# Tuning a minibinder against a Synechococcus secreted protein

The target is a putative conserved secreted protein from an unclassified Synechococcus.

Target sequence: MGWLVCAQPVCGFDREQVLEQMRQSRPADLQVLIERPAPVGTMSIGIYGVKPTPSNPDTRSYQLWEESASDLNVYFESVNCSTAKPVRVKRTQLVVYVRTLNPGGPITDVNREDHLVWWAACVPEVAGTDPATLRQKALDLGFSTLIPEQQEQFPALAR

Starting binder sequence: GEEEFLKIQAPFLINIQKILKKYGGKMSLDALKDLKDDFEDAYDEFNEEFQDDEDEDVKLIKNLFQIIAYQFEQYLDAKEKKSQ

This is the structural model for those sequences.
């Protein structure tokens, strides 16, 4: 089975070379927030490029870095840092999730990532701190700690 | 087609990253902007070719474009702040 097609798969780009180049080019300001076991190696999640939105001082944008042994994804996300409407806008390839959070409230396996990201983007001085320990910090910032958490979702390509 | 386009784009992007890593802090502002213009032209062509594409290889190259775009912003911001 000698194939000219053998040359065709090799004529594409080397996915492993690209992945390695991307890993070597992690942004200097990347804040790794989660590292956990995966079926192969580890999965890590971090944020970088945190900056305020000029038109809305309560909103900050950032990029999410999601790395595993076989893939690397970058997403543009945002948070609302206001005491009235603390939100993470989480993006995936196909879906946008708008998640209302309760800073200083209970932390579960389901909401831990959202809280880690929100605290790191909104209150960088406590980035990476266990959100379960941040109730007093949330109170000091004016959060009620009683906001009902909820999620809405929308298509990512809604045009 | 699409496989040939990715085959060209990946080496180009890797070369851009190597140039930025080695010379990004040393390049003049004008040289950095010229390189960014070449990068942005390729980025525009990529986005026109692969808009809404779910292929894993296309997605990976899209992520590489985004990382390099951020690298350009970092180097440009650093140079513009020093000129003030």
């Amino acid at each position: 089975m000698g194939w000219l097609v053998c040359a065709q798969p090799v004529c594409g780009f080397d996915r492993e070379q690209v992945l390695e180049q991307m890993r070597q080019s992690r942004p200097a300001d990347l804040q790794v927030l989660i590292e956990r076991p995966a079926p192969v190696g580890t999965m890590s999640i971090g944020i970088y490029g945190v900056k305020p939105t000029p038109s809305n001082p309560d909103t900050r944008s950032y990029q999410l870095w999601e790395e595993s042994a076989s893939d690397l994804n970058v997403y543009f996300e945002s948070v609302n840092c206001s005491t009235a409407k603390p939100v993470r806008v989480k993006r995936t390839q196909l879906v946008v999730y708008v998640r209302t959070l309760n800073p200083g409230g209970p932390i579960t396996d389901v909401n831990r990532e959202d809280h880690l990201v929100w605290w790191a983007a909104c209150v960088p001085e406590v980035a990476g701190t266990d959100p379960a320990t941040l109730r007093q910090k949330a109170l000091d910032l004016g959060f009620s700690t009683l906001i009902p958490e909820q999620q809405e979702q929308f298509p990512a390509l809604a045009r | 087609g699409e496989e040939e386009f990715l085959k060209i784009q990946a080496p180009f992007l890797i070369n851009i990253q190597k140039i930025l890593k080695k010379y990004g802090g040393k390049m003049s502002l004008d040289a950095l902007k010229d390189l960014k213009d070449d990068f942005e032209d390729a980025y525009d062509e990529f986005n026109e070719e692969f808009q809404d594409d779910e292929d894993e290889d296309v997605k990976l190259i899209k992520n590489l474009f985004q990382i390099i775009a951020y690298q350009f912003e970092q180097y440009l911001d650093a140079k513009e702040k020093k000129s003030q």

All structures and binding changes described here come from a model's assessment of each variant's interface, not from measurements.

## The binder's loop and first helix

What happens when binder glutamine 51 is mutated to isoleucine?

Prediction: The mutation is tolerated, but brings no gain. Position 51 lies in the loop between the binder's second and third helices, and neither the polar amide nor its hydrophobic replacement keeps a contact with the target. The starting sequence remains the working design.

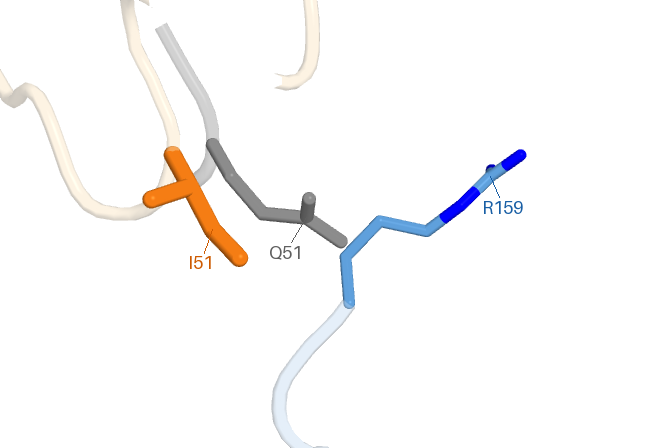
Glutamine 51 to isoleucine is shown with target Arg159, with the old side chain in gray, the new one in orange and the target in blue. Dashes in these pictures mark polar contacts in a single prediction; only those that persist from model to model count as bonds in the text.

How does glutamine 17 to aspartate, in the binder's first helix, fare?

Prediction: This variant outperforms the working design in silico. Like the glutamine, Asp17 hydrogen-bonds to target Gln21 and Ser25 and rests against Gln21, while binder Lys18 now reaches Gln21 too. The shorter, charged side chain may accept hydrogen bonds more effectively or let the helices settle closer together. Asp17 joins the working design.

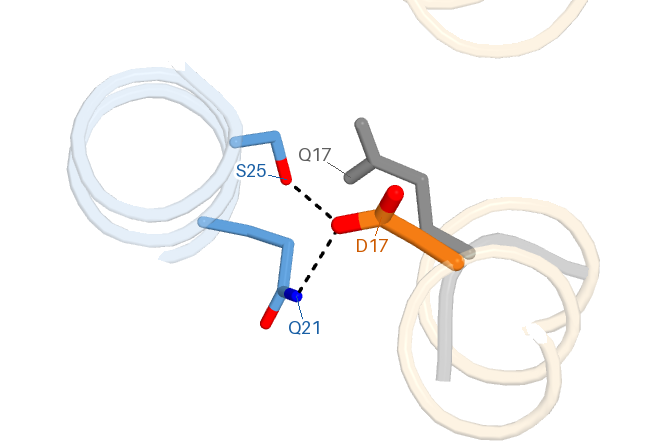
Glutamine 17 to aspartate is shown with target Gln21 and Ser25.

With Asp17 in place, what does binder glutamine 51 to isoleucine do?

Prediction: Computed affinity stays about the same. The loop residue still has no lasting partner on the target in either form, and the working design keeps Gln51.

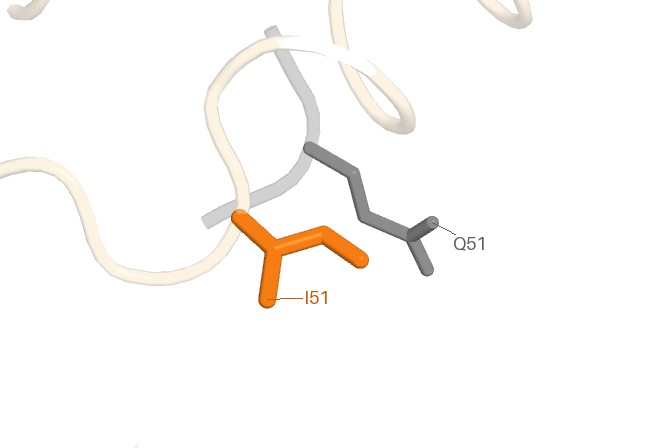
Glutamine 51 to isoleucine has no target residue near enough to draw.

## Around target Val18 and Met22

What follows from mutating leucine 60 to asparagine in the binder's third helix?

Prediction: The mutation is expected to hurt severely. Leu60 nestles against Arg15, Val18, Leu19 and Met22, a largely nonpolar patch on a target helix. The variant cannot be placed reliably on the target, so its contacts are unknown. A likely explanation is that a polar amide is costly to bury where leucine fits well. Leu60 stays.

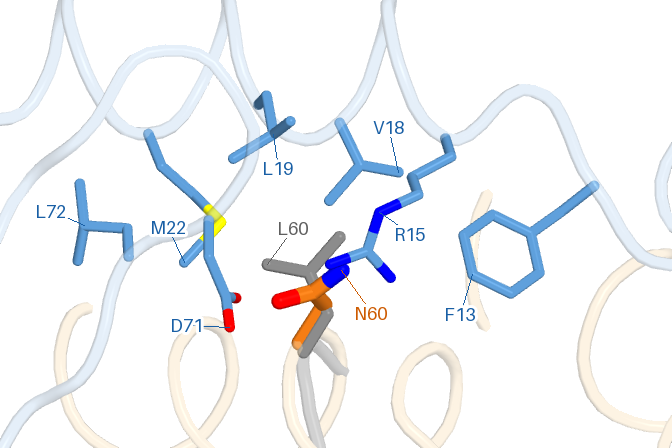
Leucine 60 to asparagine is overlaid on the earlier design's pose, with target Phe13, Arg15, Val18, Leu19, Met22, Asp71 and Leu72.

One turn along that binder helix, what is the effect of asparagine 63 to phenylalanine?

Prediction: Modelled affinity decreases sharply. Asn63 hydrogen-bonds to the backbone of target Leu72 and Val74, and also to Asn73. Phenylalanine lies against these strand residues and target Met22, but its ring cannot form those bonds. Elsewhere, binder Ile67 and Tyr70 gain packing against target Ser25 and Asp29 respectively, while binder Lys18 leaves target Gln21. The added packing apparently cannot replace an amide that satisfies the strand's polar groups, and Asn63 is retained.

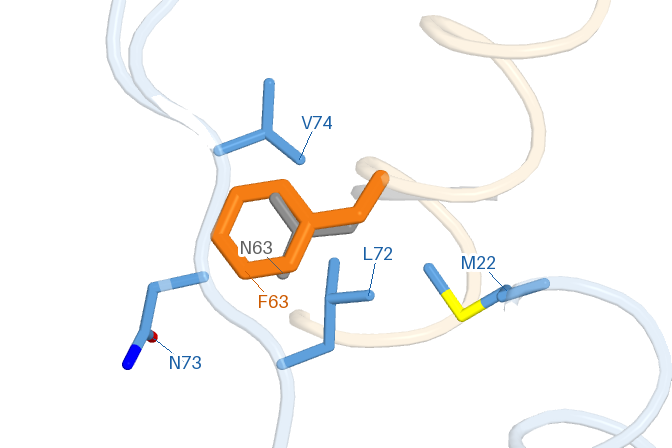
Asparagine 63 to phenylalanine is shown with target Met22, Leu72, Asn73 and Val74.

Back on the first helix, how does the binder respond to isoleucine 14 to lysine?

Prediction: The variant underperforms in silico. Ile14 touches target Gln17, Val18 and Gln21, whereas lysine reaches only Gln21. Binder Asp17 and Lys18 also lose their hold on Gln21, although binder Leu64 now meets it and binder Tyr70 leans on target Asp29. Removing a compact hydrophobic side chain seems to unsettle the neighbouring polar contacts as well. The working design keeps Ile14.

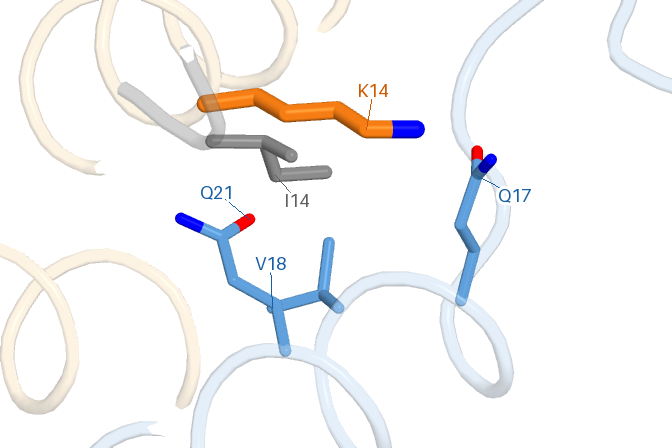
Isoleucine 14 to lysine is shown with target Gln17, Val18 and Gln21.

## Target Arg15 and the loop before it

What does a charge reversal, glutamate 56 to arginine, do in the binder's third helix?

Prediction: The mutation is expected to be harmless. The backbone hydrogen bond from position 56 to target Arg15 survives. Arginine adds packing against Arg15 and hydrogen bonds to target Ser70, but also brings a positive charge close to that of Arg15. These effects may cancel. Glu56 stays.

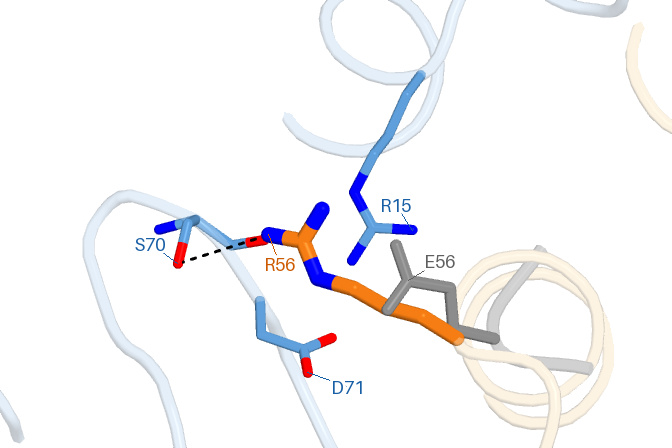
Glutamate 56 to arginine is shown with target Arg15, Ser70 and Asp71.

What if lysine 7, in the binder's first helix, is mutated to asparagine?

Prediction: Computed affinity is essentially unchanged. Asparagine preserves the contact with target Gly12 and adds a hydrogen bond to the backbone of target Phe13, while binder Pro11 also meets Gly12. A hydrogen bond at the interface's edge may be worth little more than the bond to water it replaces. The mutation is not carried forward.

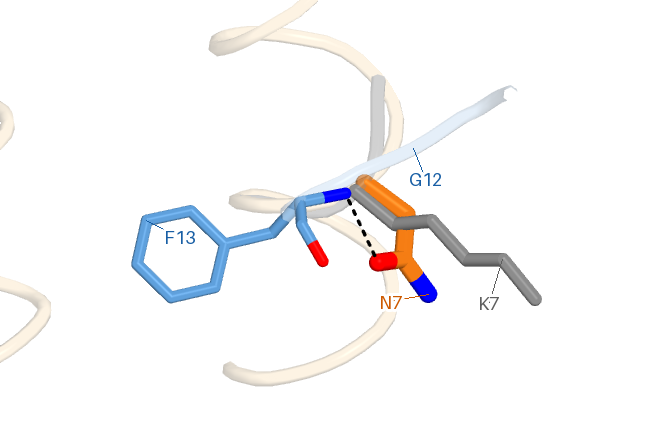
Lysine 7 to asparagine is shown with target Gly12 and Phe13, with the old binder overlaid on the new pose.

At the same binder position, how does lysine 7 to threonine compare?

Prediction: This mutation is expected to be damaging. Where lysine rests on target Gly12, threonine only grazes Gly12 and Phe13. Binder Glu56 also ends up near the similarly charged target Asp71. Since asparagine is tolerated, losing lysine's charge or length is an unlikely cause. Threonine branches next to the backbone, which may suit this helical site poorly. Lys7 remains.

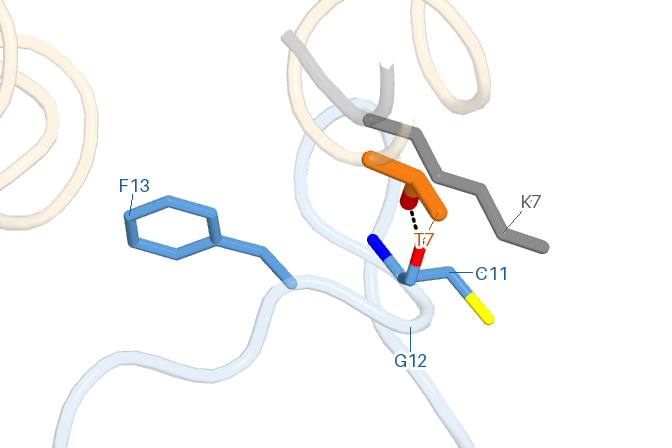
Lysine 7 to threonine is shown with target Cys11, Gly12 and Phe13.

## The face of the target helix

What comes of leucine 64 to phenylalanine in the binder's third helix?

Prediction: Modelled affinity increases. Leu64 contacts only target Met22, while the larger ring spans Val18, Gln21 and Met22. Binder Leu60 gives up its contact with target Leu19, but broader coverage of this mostly hydrophobic surface plausibly outweighs that loss. The working design now carries both Asp17 and Phe64.

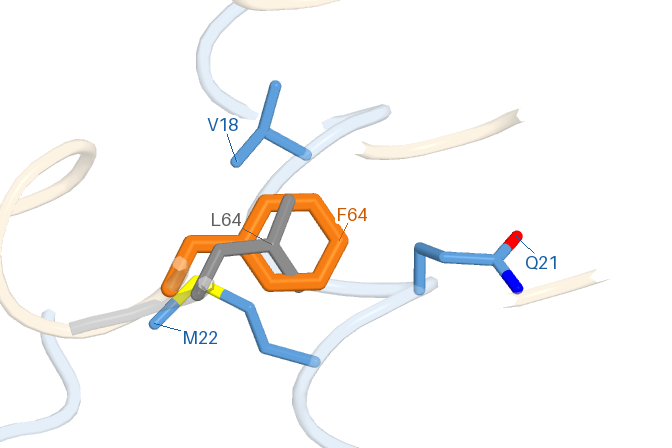
Leucine 64 to phenylalanine is shown with target Val18, Gln21 and Met22.

## The rim and the binder's outer surface

In the binder's second helix, what does glutamate 48 to aspartate do?

Prediction: The variant performs on a par with the working design in silico. The side chain shortens and keeps its charge, and neither version engages the target consistently. Glu48 is kept.

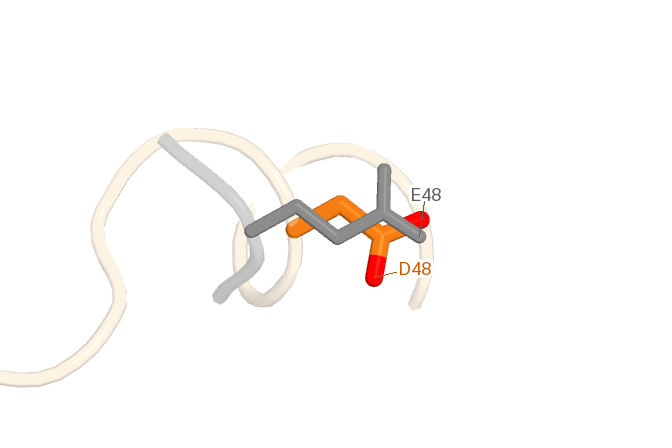
Glutamate 48 to aspartate has no target residue close enough to show.

How does binder glutamine 51 to isoleucine fare alongside both Asp17 and Phe64?

Prediction: Once again it is expected neither to help nor to hurt. The mutations adopted elsewhere have not brought this loop position into stable contact with the target, and Gln51 stays.

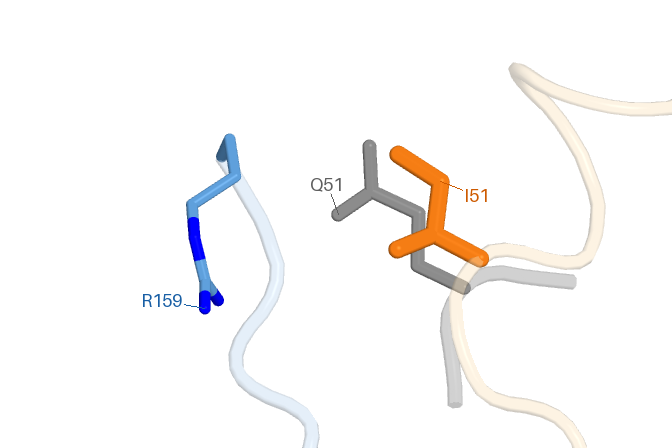
Glutamine 51 to isoleucine is shown with target Arg159.

What is the result of mutating binder lysine 7 to alanine?

Prediction: The mutation is tolerated. Even alanine's small side chain maintains the packing against target Gly12. Lysine, asparagine and alanine all keep that contact while threonine weakens it, suggesting that a close fit matters more here than length or charge. The working design is unchanged.

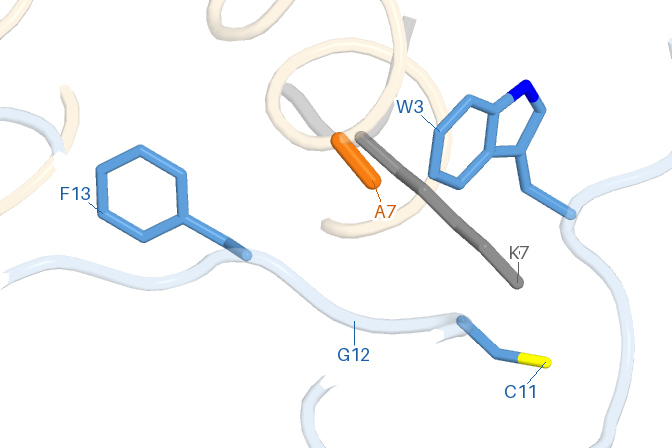
Lysine 7 to alanine is shown with target Trp3, Cys11, Gly12 and Phe13.

What happens with aspartate 52 to glycine in the binder's loop?

Prediction: Computed affinity holds steady. Asp52 merely brushes target Ala158, and glycine has no persistent contact. Neither that marginal touch nor glycine's extra flexibility appears to matter much. Asp52 is retained.

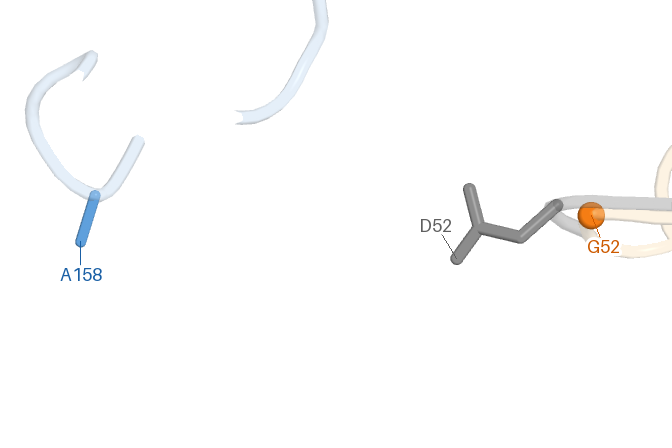
Aspartate 52 to glycine is shown with target Ala158.

How does phenylalanine 12 to tyrosine, in the binder's first helix, turn out?

Prediction: It is expected to be harmless. The ring makes no sustained contact with the target, with or without the hydroxyl. Binder Asn63 picks up packing against target Val74 with no evident benefit, and Phe12 stays.

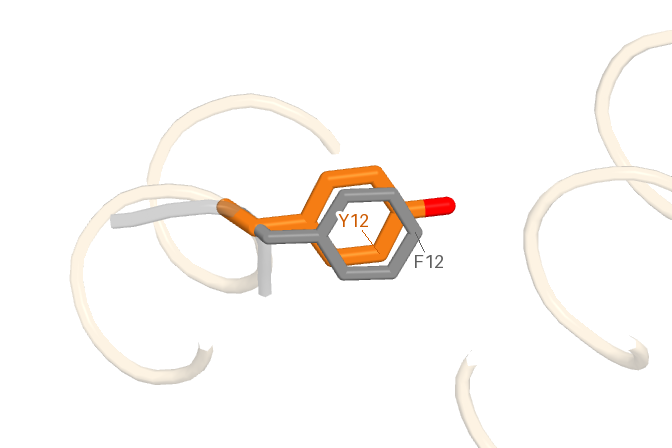
Phenylalanine 12 to tyrosine has no target residue within drawing range.

What does alanine 31 to glutamate do in the binder's second helix?

Prediction: The variant roughly matches the working design in silico. Neither the methyl group nor the carboxylate finds a stable partner on the target. Binder Asn63 again gains packing against target Val74, but the mutation is not adopted.

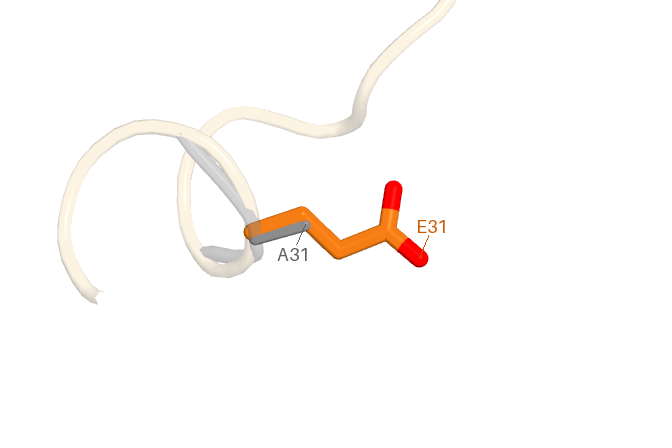
Alanine 31 to glutamate is shown with the old binder overlaid on the new pose and no target residue near enough to draw.

And what of glutamate 54 to lysine, in the binder's loop?

Prediction: Modelled affinity is about the same. Glu54 only skims target Gln93 and Leu94, and lysine forms no lasting contact, so charge here seems unimportant. Elsewhere, binder Lys7 gains a contact with target Phe13. Glu54 remains.

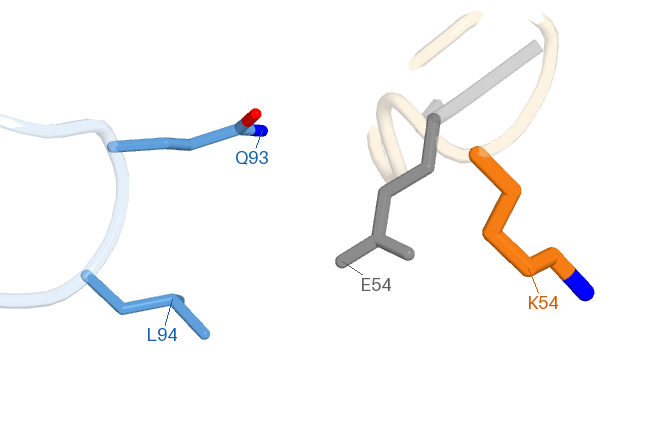
Glutamate 54 to lysine is shown with target Gln93 and Leu94.

## Between target Phe13 and Val18

What follows from isoleucine 61 to valine in the binder's third helix?

Prediction: The mutation is tolerated, with no advantage. Ile61 touches target Phe13 and Val18, and the smaller valine keeps only Phe13. Meanwhile, binder Glu3 hydrogen-bonds to the backbone of Phe13, and binder Leu60 and Asn63 gain packing against target Leu19 and Val74 respectively. These adjustments may offset the lost contact. The working design keeps Ile61.

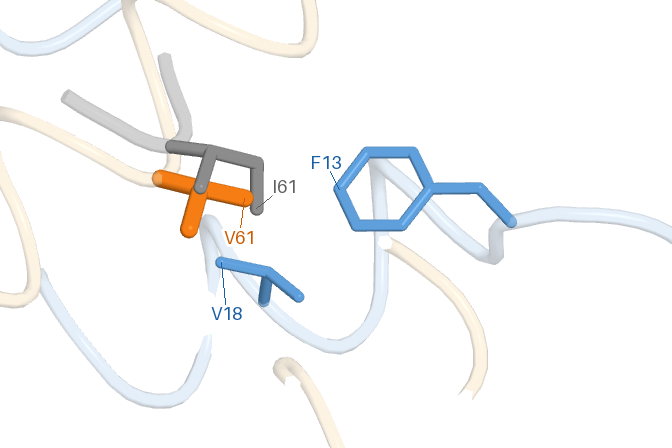
Isoleucine 61 to valine is shown with target Phe13 and Val18.

## The whole interface

The best design combines glutamine 17 to aspartate with leucine 64 to phenylalanine. It far outperforms the starting binder in silico, and its interface is modelled with confidence.

Best binder sequence: GEEEFLKIQAPFLINIDKILKKYGGKMSLDALKDLKDDFEDAYDEFNEEFQDDEDEDVKLIKNFFQIIAYQFEQYLDAKEKKSQ

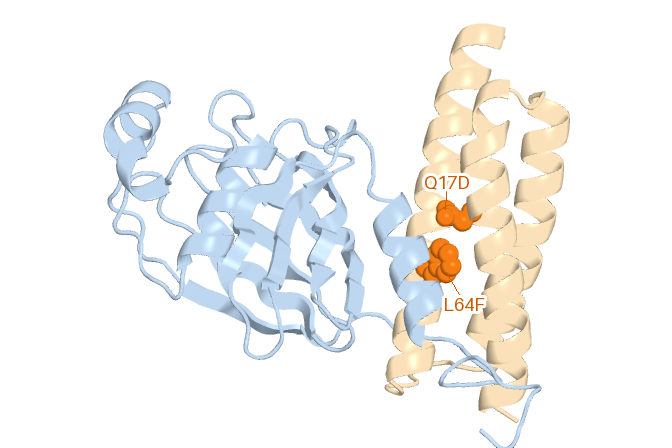
The whole complex is shown with the target in pale blue, the binder in pale orange and the side chains that differ from the start as orange spheres.

The predictions favor hydrophobic side chains against the target helix bearing Val18 and Met22: on the binder, isoleucine at 14, leucine at 60 and a broad phenylalanine ring at 64, with either isoleucine or valine at 61. Beside this patch they favor short polar side chains, with binder Asn63 bonding to the target strand from Leu72 to Val74, and binder Asp17 to target Gln21 and Ser25.

Other modelled contacts are untested by mutation. Binder Asp57 forms a salt bridge with target Arg15, binder Ile67 sits against target Met22, Trp65 and Val74, and binder Tyr70 lies on target Pro27, Tyr48 and Gly49 while hydrogen-bonding to Asp29.

The mutations tried at binder positions 12, 31, 48, 51, 52, 54 and 56 make little computed difference, and position 7 accepts lysine, asparagine or alanine. The predictions argue against threonine at 7, against polar or charged replacements such as lysine at 14 or asparagine at 60, and against trading the hydrogen bonds of Asn63 for aromatic bulk.